# Fitting a minibinder to a hemerythrin domain

Our target was a hemerythrin domain-containing protein from Gordonia jinghuaiqii. The site lay across neighbouring helices, where hydrophobic and aromatic side chains were bordered by charged ones.

Target sequence: MPLLRDYTAEHERVVNFGGDAVRALDAGDLDRARDLAGRLADELRSHWRGEEDGLFAQLLDTEHDLFVEYIDPLVAEHRELGAFLASMDLADPADEDRFRDAVFALHLHIAKEEDALFPASVTTLDGDQWDAAIAAWHRAHPGEKMLETGI

The starting minibinder, 92 residues long: KRKKKKEYILDKLDEDSEFIKKKSKSRLVKIFELFEDPDNADEALKEIDEFIEELKEWMEEYSDEDLKERARYIIFLFKVIKKKLKKLIKKK

Predicted complex (target, then binder):
Amino acid sequence: MPLLRDYTAEHERVVNFGGDAVRALDAGDLDRARDLAGRLADELRSHWRGEEDGLFAQLLDTEHDLFVEYIDPLVAEHRELGAFLASMDLADPADEDRFRDAVFALHLHIAKEEDALFPASVTTLDGDQWDAAIAAWHRAHPGEKMLETGI
Amino acid sequence: KRKKKKEYILDKLDEDSEFIKKKSKSRLVKIFELFEDPDNADEALKEIDEFIEELKEWMEEYSDEDLKERARYIIFLFKVIKKKLKKLIKKK
Repeated sequence: MPLLRDYTAEHERVVNFGGDAVRALDAGDLDRARDLAGRLADELRSHWRGEEDGLFAQLLDTEHDLFVEYIDPLVAEHRELGAFLASMDLADPADEDRFRDAVFALHLHIAKEEDALFPASVTTLDGDQWDAAIAAWHRAHPGEKMLETGI
Repeated sequence: KRKKKKEYILDKLDEDSEFIKKKSKSRLVKIFELFEDPDNADEALKEIDEFIEELKEWMEEYSDEDLKERARYIIFLFKVIKKKLKKLIKKK
């Protein structure tokens, strides 16, 4: 499935950045941890913009009552993690603990999307709705190409 | 087209050897097989309802919070599938 494969590749990259950041913290390499956490935050911003303006918007527009109680908590998780990553100081032990917890919790967040929301979207959306979600992906990832289409 | 969508959903459930996903895949295969015959459409919908109740019972019996959350999002998926199948029945 075009687009869903791109979202999944984005998920893989953010899990890797998060895991590598935690390993850098374990090694006492704060500079590396900050760099990787910054890459994590940057990737998540583009990814969430593409999801929220694309797939989520199409689902809510088409089947609002069916999807809103599932999507709204996911968007709240985006806002919460985004705000934390923007304000945290990894030199602060409390923020380090929260970051480790956030990286672990990211796995369940991704599972809610990949194992349920993405399959649900395949049964719900057709044609021009997918095109609109793909257009939102391109707006969120200027200059990048999609994996399956190369466009 | 509908065959490609079914394959996508089944493949996602198959990507993980987790017990709850394996049971979900097995039940969904049965539901789709029933739905291929118009005479079995109501039974397909009944199978969805029965599996959702089975998942709710598992959530009450098992204390693992991660397992409970996985059951919750599988229930959501089956509710979406049920709505799609009901629309297909009503197009007659």

Every structure and every effect on binding here was computed, and none was measured.

Let me orient you. The binder's third helix laid Tyr73, Phe76, Leu77 and Val80 along the site, flanked by salt bridges, while its first helix reached target Asp115 and Pro119. Each mutant was made from, and compared with, the best design so far, which I'll call the incumbent.

## The middle of the third helix

With I9M+L77I, there was reason to expect much weaker binding. Binder Ile9 had rested against target Pro119 and Thr123, and binder Leu77 against target Ala116, Pro119 and Ala120. The mutant could not be placed reliably. Perhaps isoleucine, branching near the backbone, fitted that shallow surface poorly, but the methionine could also have been responsible.

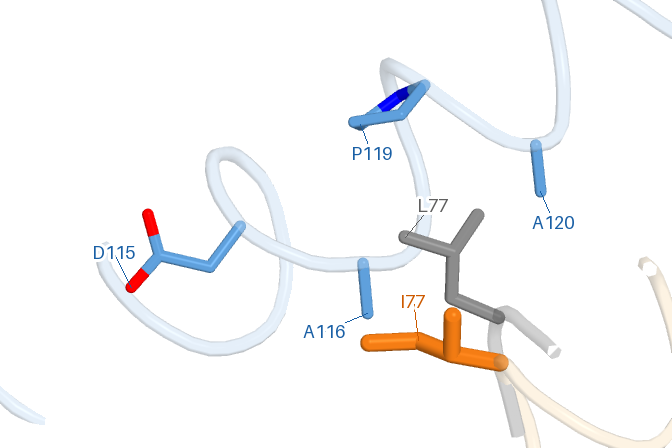
L77I beside target Ala116, Pro119 and Ala120, with the old side chain gray, the new one orange and target residues blue. Only one of the repeated predictions is pictured each time, with dashes for its possible hydrogen bonds; the text counts only contacts that most of the models share.

The I74H+F76Y+K87N changes decreased predicted affinity. The binder shifted, and its new Tyr76 met target Glu69 and Tyr70, leaving Phe67 and Leu117. Binder His74 leaned on target Asp115, while Asn87 lost the salt bridge to target Glu63. The tyrosine's hydroxyl may have been unwelcome among hydrophobic neighbours.

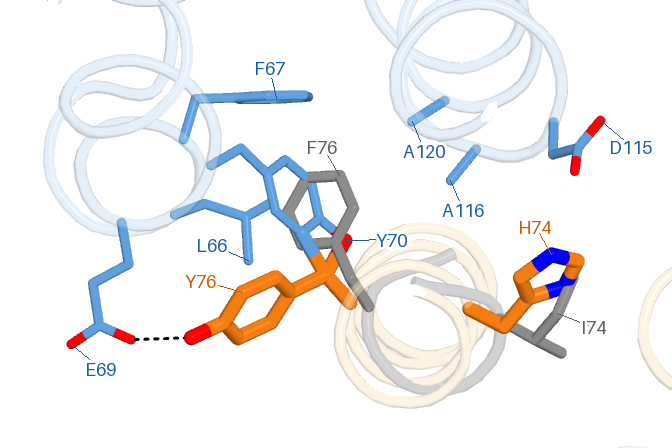
F76Y+I74H with target Phe67, Glu69, Tyr70 and Asp115.

The K5E+I9F+Y73E mutant seemed, in the model, to bind far less strongly than the incumbent. Binder Tyr73 had spanned target Tyr70, Ala111, Lys112 and Ala116 and hydrogen-bonded to Asp115. Glutamate covered less and brought a negative charge near that aspartate, probably a repulsive pairing. Binder positions 5 and 9 also let go.

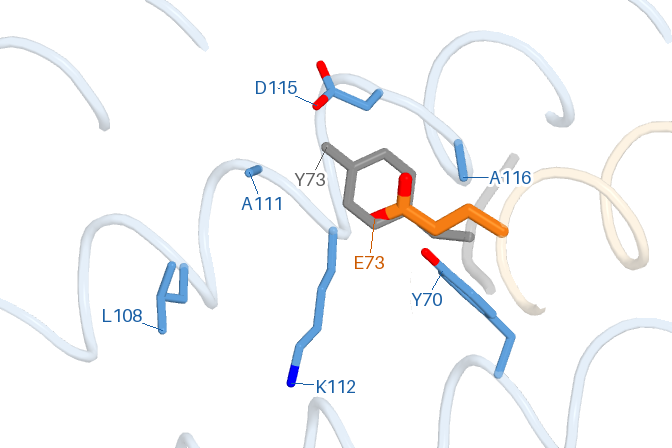
Y73E among target Tyr70, Lys112, Asp115 and Ala116.

## Around target Ala120 and Thr123

For K84D+L85I, computed affinity stayed about level, so the starting design remained the incumbent. Binder Asp84 formed a hydrogen bond with target Thr123, which lysine had only grazed, and binder position 85 stayed out of contact. Losses elsewhere, including binder Leu77 against target Ala116, may have offset the new bond.

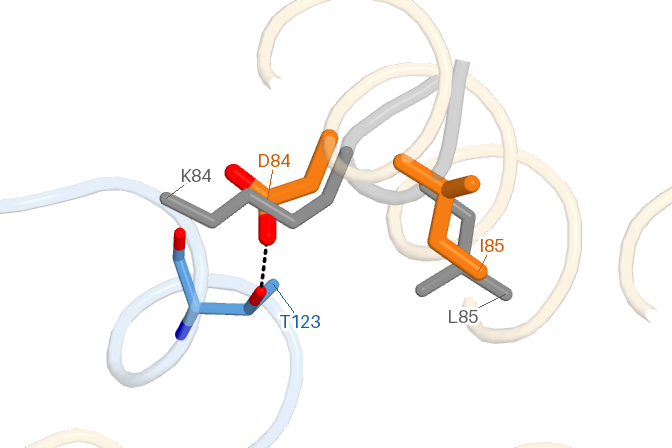
K84D+L85I with target Thr123.

Next came K21M+E69D+V80S: predicted binding held, and the incumbent stayed. Binder Met21 touched target Asp115 without the former salt bridge, while binder Asp69 kept the bridge to target Lys112. The small Ser80 still met target Ala120 but no longer Leu66 or Phe67. The binder shifted, and fresh contacts, such as its Leu10 with target Phe104, may have compensated.

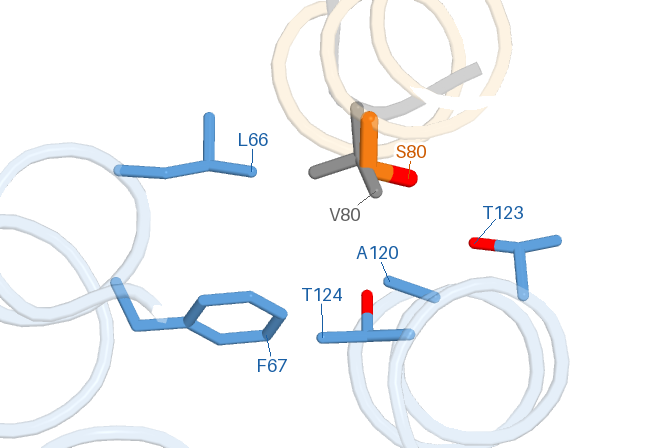
V80S with target Leu66, Phe67 and Ala120.

## The aromatic pair at target Tyr70

The binder with F76N+K84E was predicted to underperform the incumbent badly. Its Phe76 had nestled among target Phe67, Tyr70 and Leu117, whereas its Lys84 had been peripheral. No dependable complex emerged, so I can only infer that a small polar amide was a poor substitute for the ring.

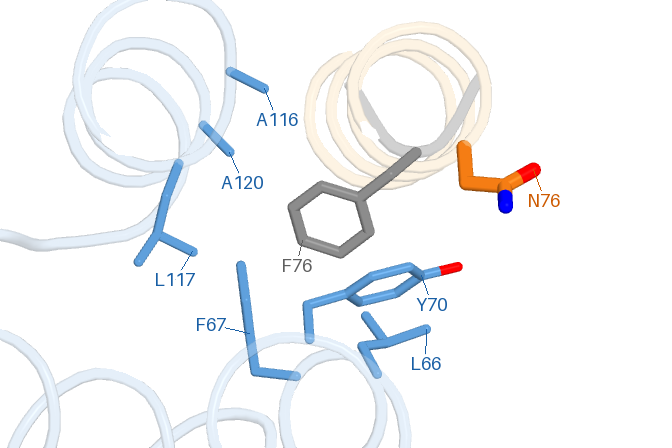
F76N with target Phe67, Tyr70 and Leu117.

There was reason to expect that K5N+Y73L made binding much weaker. Binder Leu73 still reached target Tyr70, Lys112 and Ala116, but not Ala111 or Asp115. Binder Asn5 kept a hydrogen bond to the target backbone at Val122 and lost the one at Leu125. Hydrophobicity alone may not have replaced a broad, flat ring, though the changes were not separated.

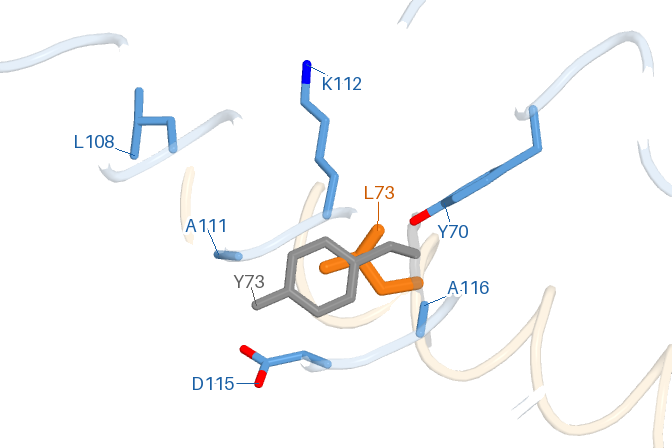
Y73L among target Tyr70, Ala111, Lys112 and Asp115.

Within the binder, I9R+Y73E+K84E sharply decreased modelled affinity. Its Glu73 again sat near the like charge of target Asp115, and its Arg9 lost isoleucine's hold on target Pro119 and Thr123. Binder Glu84 settled against that threonine, but the binder moved and its Lys21 salt bridge to target Asp115 broke.

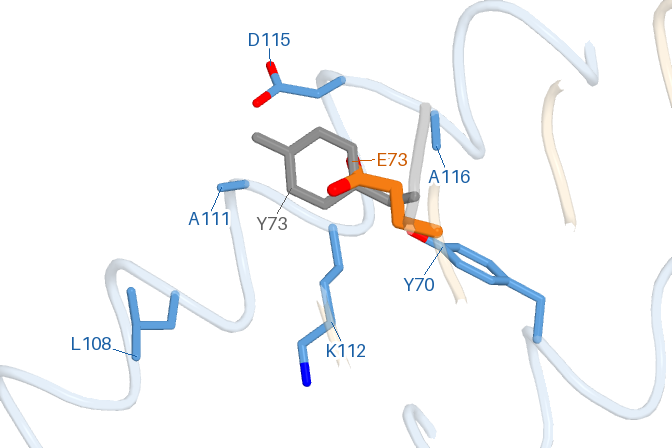
Y73E with target Tyr70, Asp115 and Ala116.

The D14Y+Y73Q+K84Q mutant appeared in the prediction to bind less strongly than the incumbent. Binder Gln73 avoided glutamate's charge but, like leucine, missed target Ala111 and Asp115. Binder Gln84 met target Thr123, and binder Tyr14 found no steady partner. New salt bridges from the binder's amino terminus apparently could not make up for the missing ring.

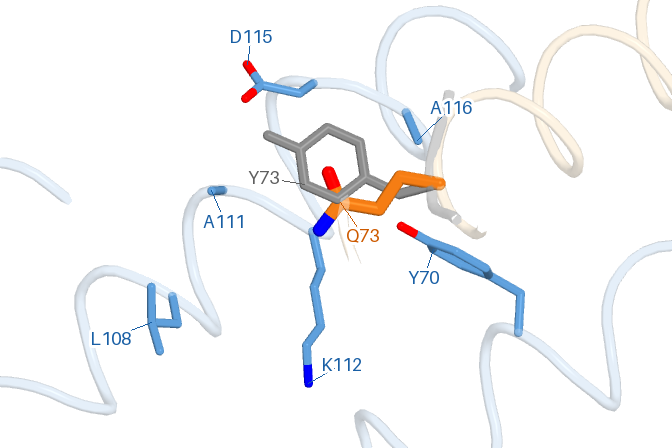
Y73Q with target Tyr70, Lys112 and Ala116.

## The patch at target Leu66 and Phe67

With D66E+V80F+I81L, predicted affinity sank far below the incumbent's. Binder Phe80 met the same target residues as valine had: Leu66, Phe67 and Ala120. Binder Glu66 reached target Phe104 and Leu108, and binder position 81 lost its faint touch on target Thr123. The binder shifted, possibly because the extra bulk at position 80 pushed its helix aside.

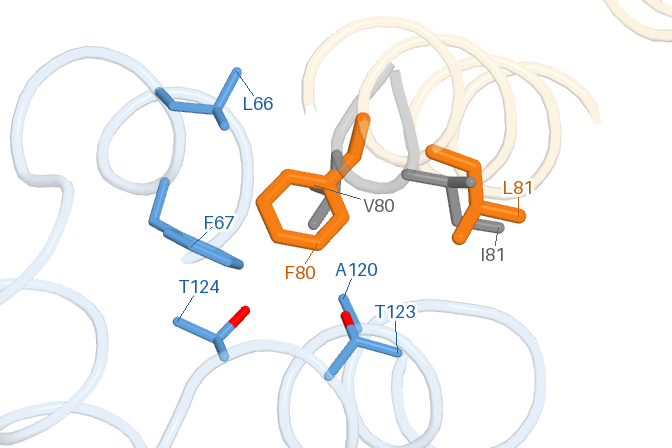
V80F+I81L with target Leu66, Phe67, Ala120 and Thr123.

The binder carrying V80F+I81N underperformed the incumbent in the calculation. Its Phe80 now extended to target Thr124 as well, while its Asn81 only brushed target Thr123. Again the binder moved, losing its Lys21 bridge to target Asp115. Touching more of the target did not seem to mean fitting it better.

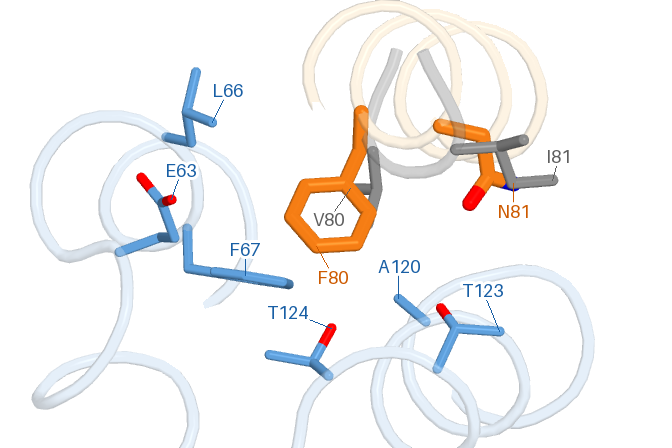
V80F+I81N with target Leu66, Phe67, Thr123 and Thr124.

## The charges at target Lys112 and Asp115

Then came E69N+K87H, and predicted binding worsened greatly. Binder Glu69 had paired with target Lys112, and binder Lys87 with target Glu63, at opposite ends of the site. The model gave no trustworthy placement. Removing both charges may have loosened both ends of the helix.

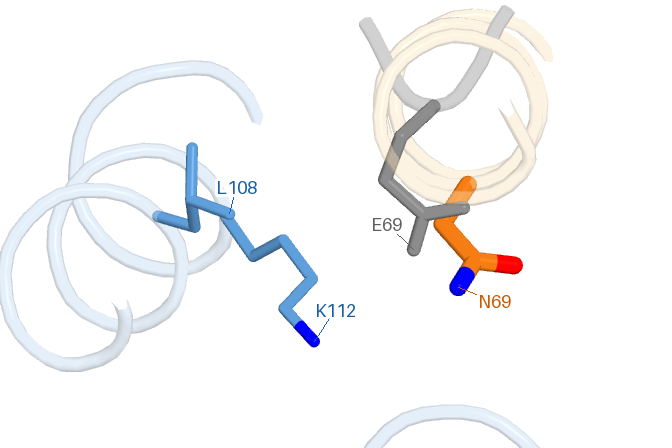
E69N with target Leu108 and Lys112.

For K21R+L28F+K84R, there was reason to expect stronger binding, and this mutant became the incumbent. Binder Arg21 preserved the bridge to target Asp115, Arg84 merely skimmed target Thr123, and binder Phe28 made no steady contact, so these positions explained little directly.

Elsewhere, binder Leu10, Asp66 and Arg70 gained target Phe104, Leu108 and Ala111, respectively, which may have helped. Notice that binder Tyr73 lost its hydrogen bond to target Asp115, suggesting that this bond was dispensable.

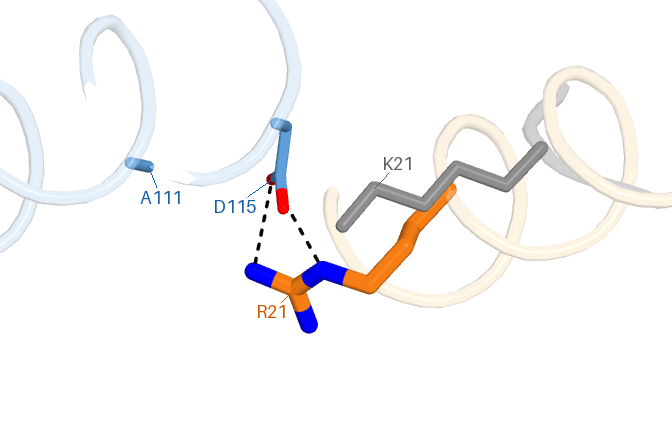
K21R with target Ala111 and Asp115.

On that background, R21N+R72W decreased predicted affinity. Binder Asn21 offered target Asp115 a neutral hydrogen bond in place of arginine's salt bridge. Binder Trp72 lay against target Glu69 and Tyr70, where arginine had hardly made contact. The lost charge might have mattered, but methionine at position 21 had been tolerated earlier, so the tryptophan remained a suspect too.

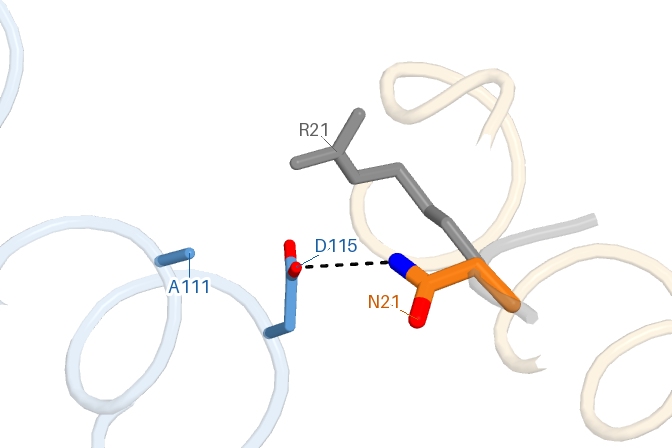
R21N with target Ala111 and Asp115.

The K3F+R70A+V80L mutant seemed, by computation, to bind far less strongly than the incumbent, and its position on the target was uncertain. Alanine could not supply binder Arg70's salt bridge to target Asp115, and leucine added bulk where binder Val80 had sat. Either looked a likelier cause than replacing binder Lys3, which had no steady partner.

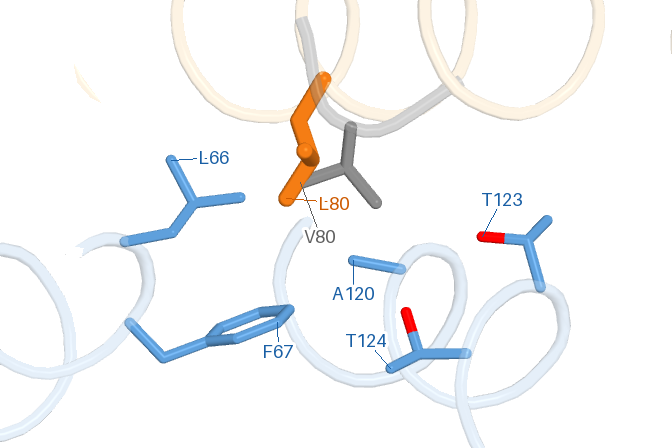
V80L with target Leu66, Phe67 and Ala120.

## Along the site from target Glu63 to Leu108

The W58M+K83H mutant's predicted affinity rose above the incumbent's, and both changes were carried forward. Binder His83 exchanged lysine's salt bridge with target Glu63 for a hydrogen bond, and lay against both that residue and target Leu66. Binder Phe76 regained target Leu117, and binder Arg84 hydrogen-bonded to the backbone of target Thr123. A compact polar ring plausibly suited this partly hydrophobic edge, although binder Met58, outside the interface, may have acted indirectly.

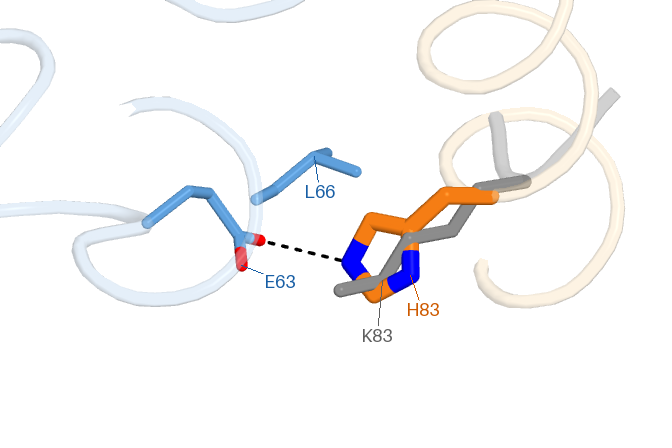
K83H with target Glu63 and Leu66.

When it came to R2S+D66S+Y73A, modelled binding worsened. By now binder Tyr73 had been hydrogen-bonding to the backbone of target Tyr70 and touching Leu74, Lys112 and Ala116. Alanine scarcely reached that surface, binder Ser66 nearly lost target Leu108, and the binder shifted. Its position 2 had no steady contact either way, so the lost packing was the likelier cause.

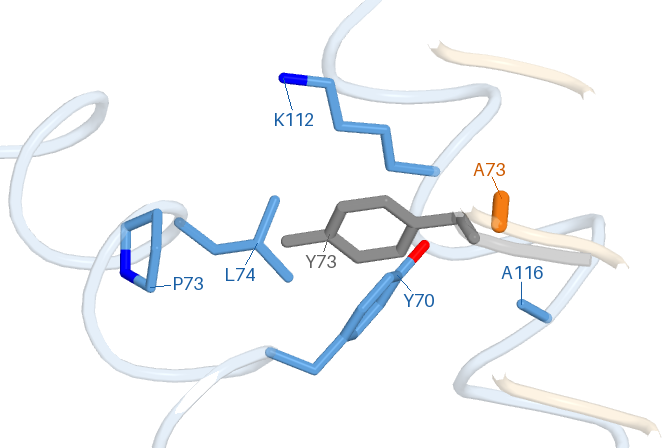
Y73A among target Tyr70, Leu74, Lys112 and Ala116.

The binder with K1S+K5E+E69I was predicted to underperform the incumbent. Its Ile69 stayed against target Leu108 and Lys112 and removed a like-charge approach to target Glu77, but gave up the Lys112 salt bridge. Binder positions 1 and 5 had no steady contacts before or after, which suggested, without proving it, that the bridge outweighed the repulsion.

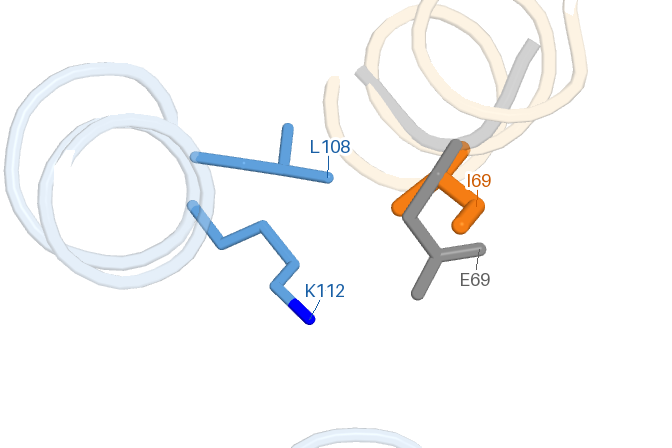
E69I with target Leu108 and Lys112.

## The whole interface

The best design by prediction was the starting binder with K21R+L28F+W58M+K83H+K84R.

Its sequence: KRKKKKEYILDKLDEDSEFIRKKSKSRFVKIFELFEDPDNADEALKEIDEFIEELKEMMEEYSDEDLKERARYIIFLFKVIKHRLKKLIKKK

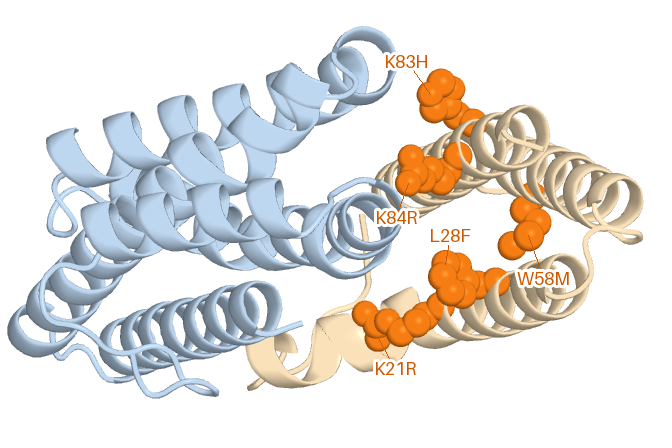
The final complex, with the target pale blue, the binder pale orange and side chains that differ from the start as orange spheres.

So what did this target want? The predictions favored a helix with an aromatic and hydrophobic centre: binder Tyr73 between target Tyr70 and Lys112, binder Phe76 against target Phe67 and Leu117, and binder Leu77 over target Ala116, Pro119 and Ala120. At binder position 80 they favored something small, with valine retained and serine tolerated.

Around that centre, they favored complementary polar groups: an acid at binder position 69 for target Lys112, arginines at 21 and 70 for target Asp115, histidine at 83 and lysine at 87 for target Glu63, and arginine at 84 for the backbone of target Thr123.

Because changes always came in groups, each preference was an inference. With that caution, the predictions argued against losing the ring at binder position 73, placing an acid there beside target Asp115, adding polarity at 76, enlarging 80, or stripping the salt bridges from the ends of the helix.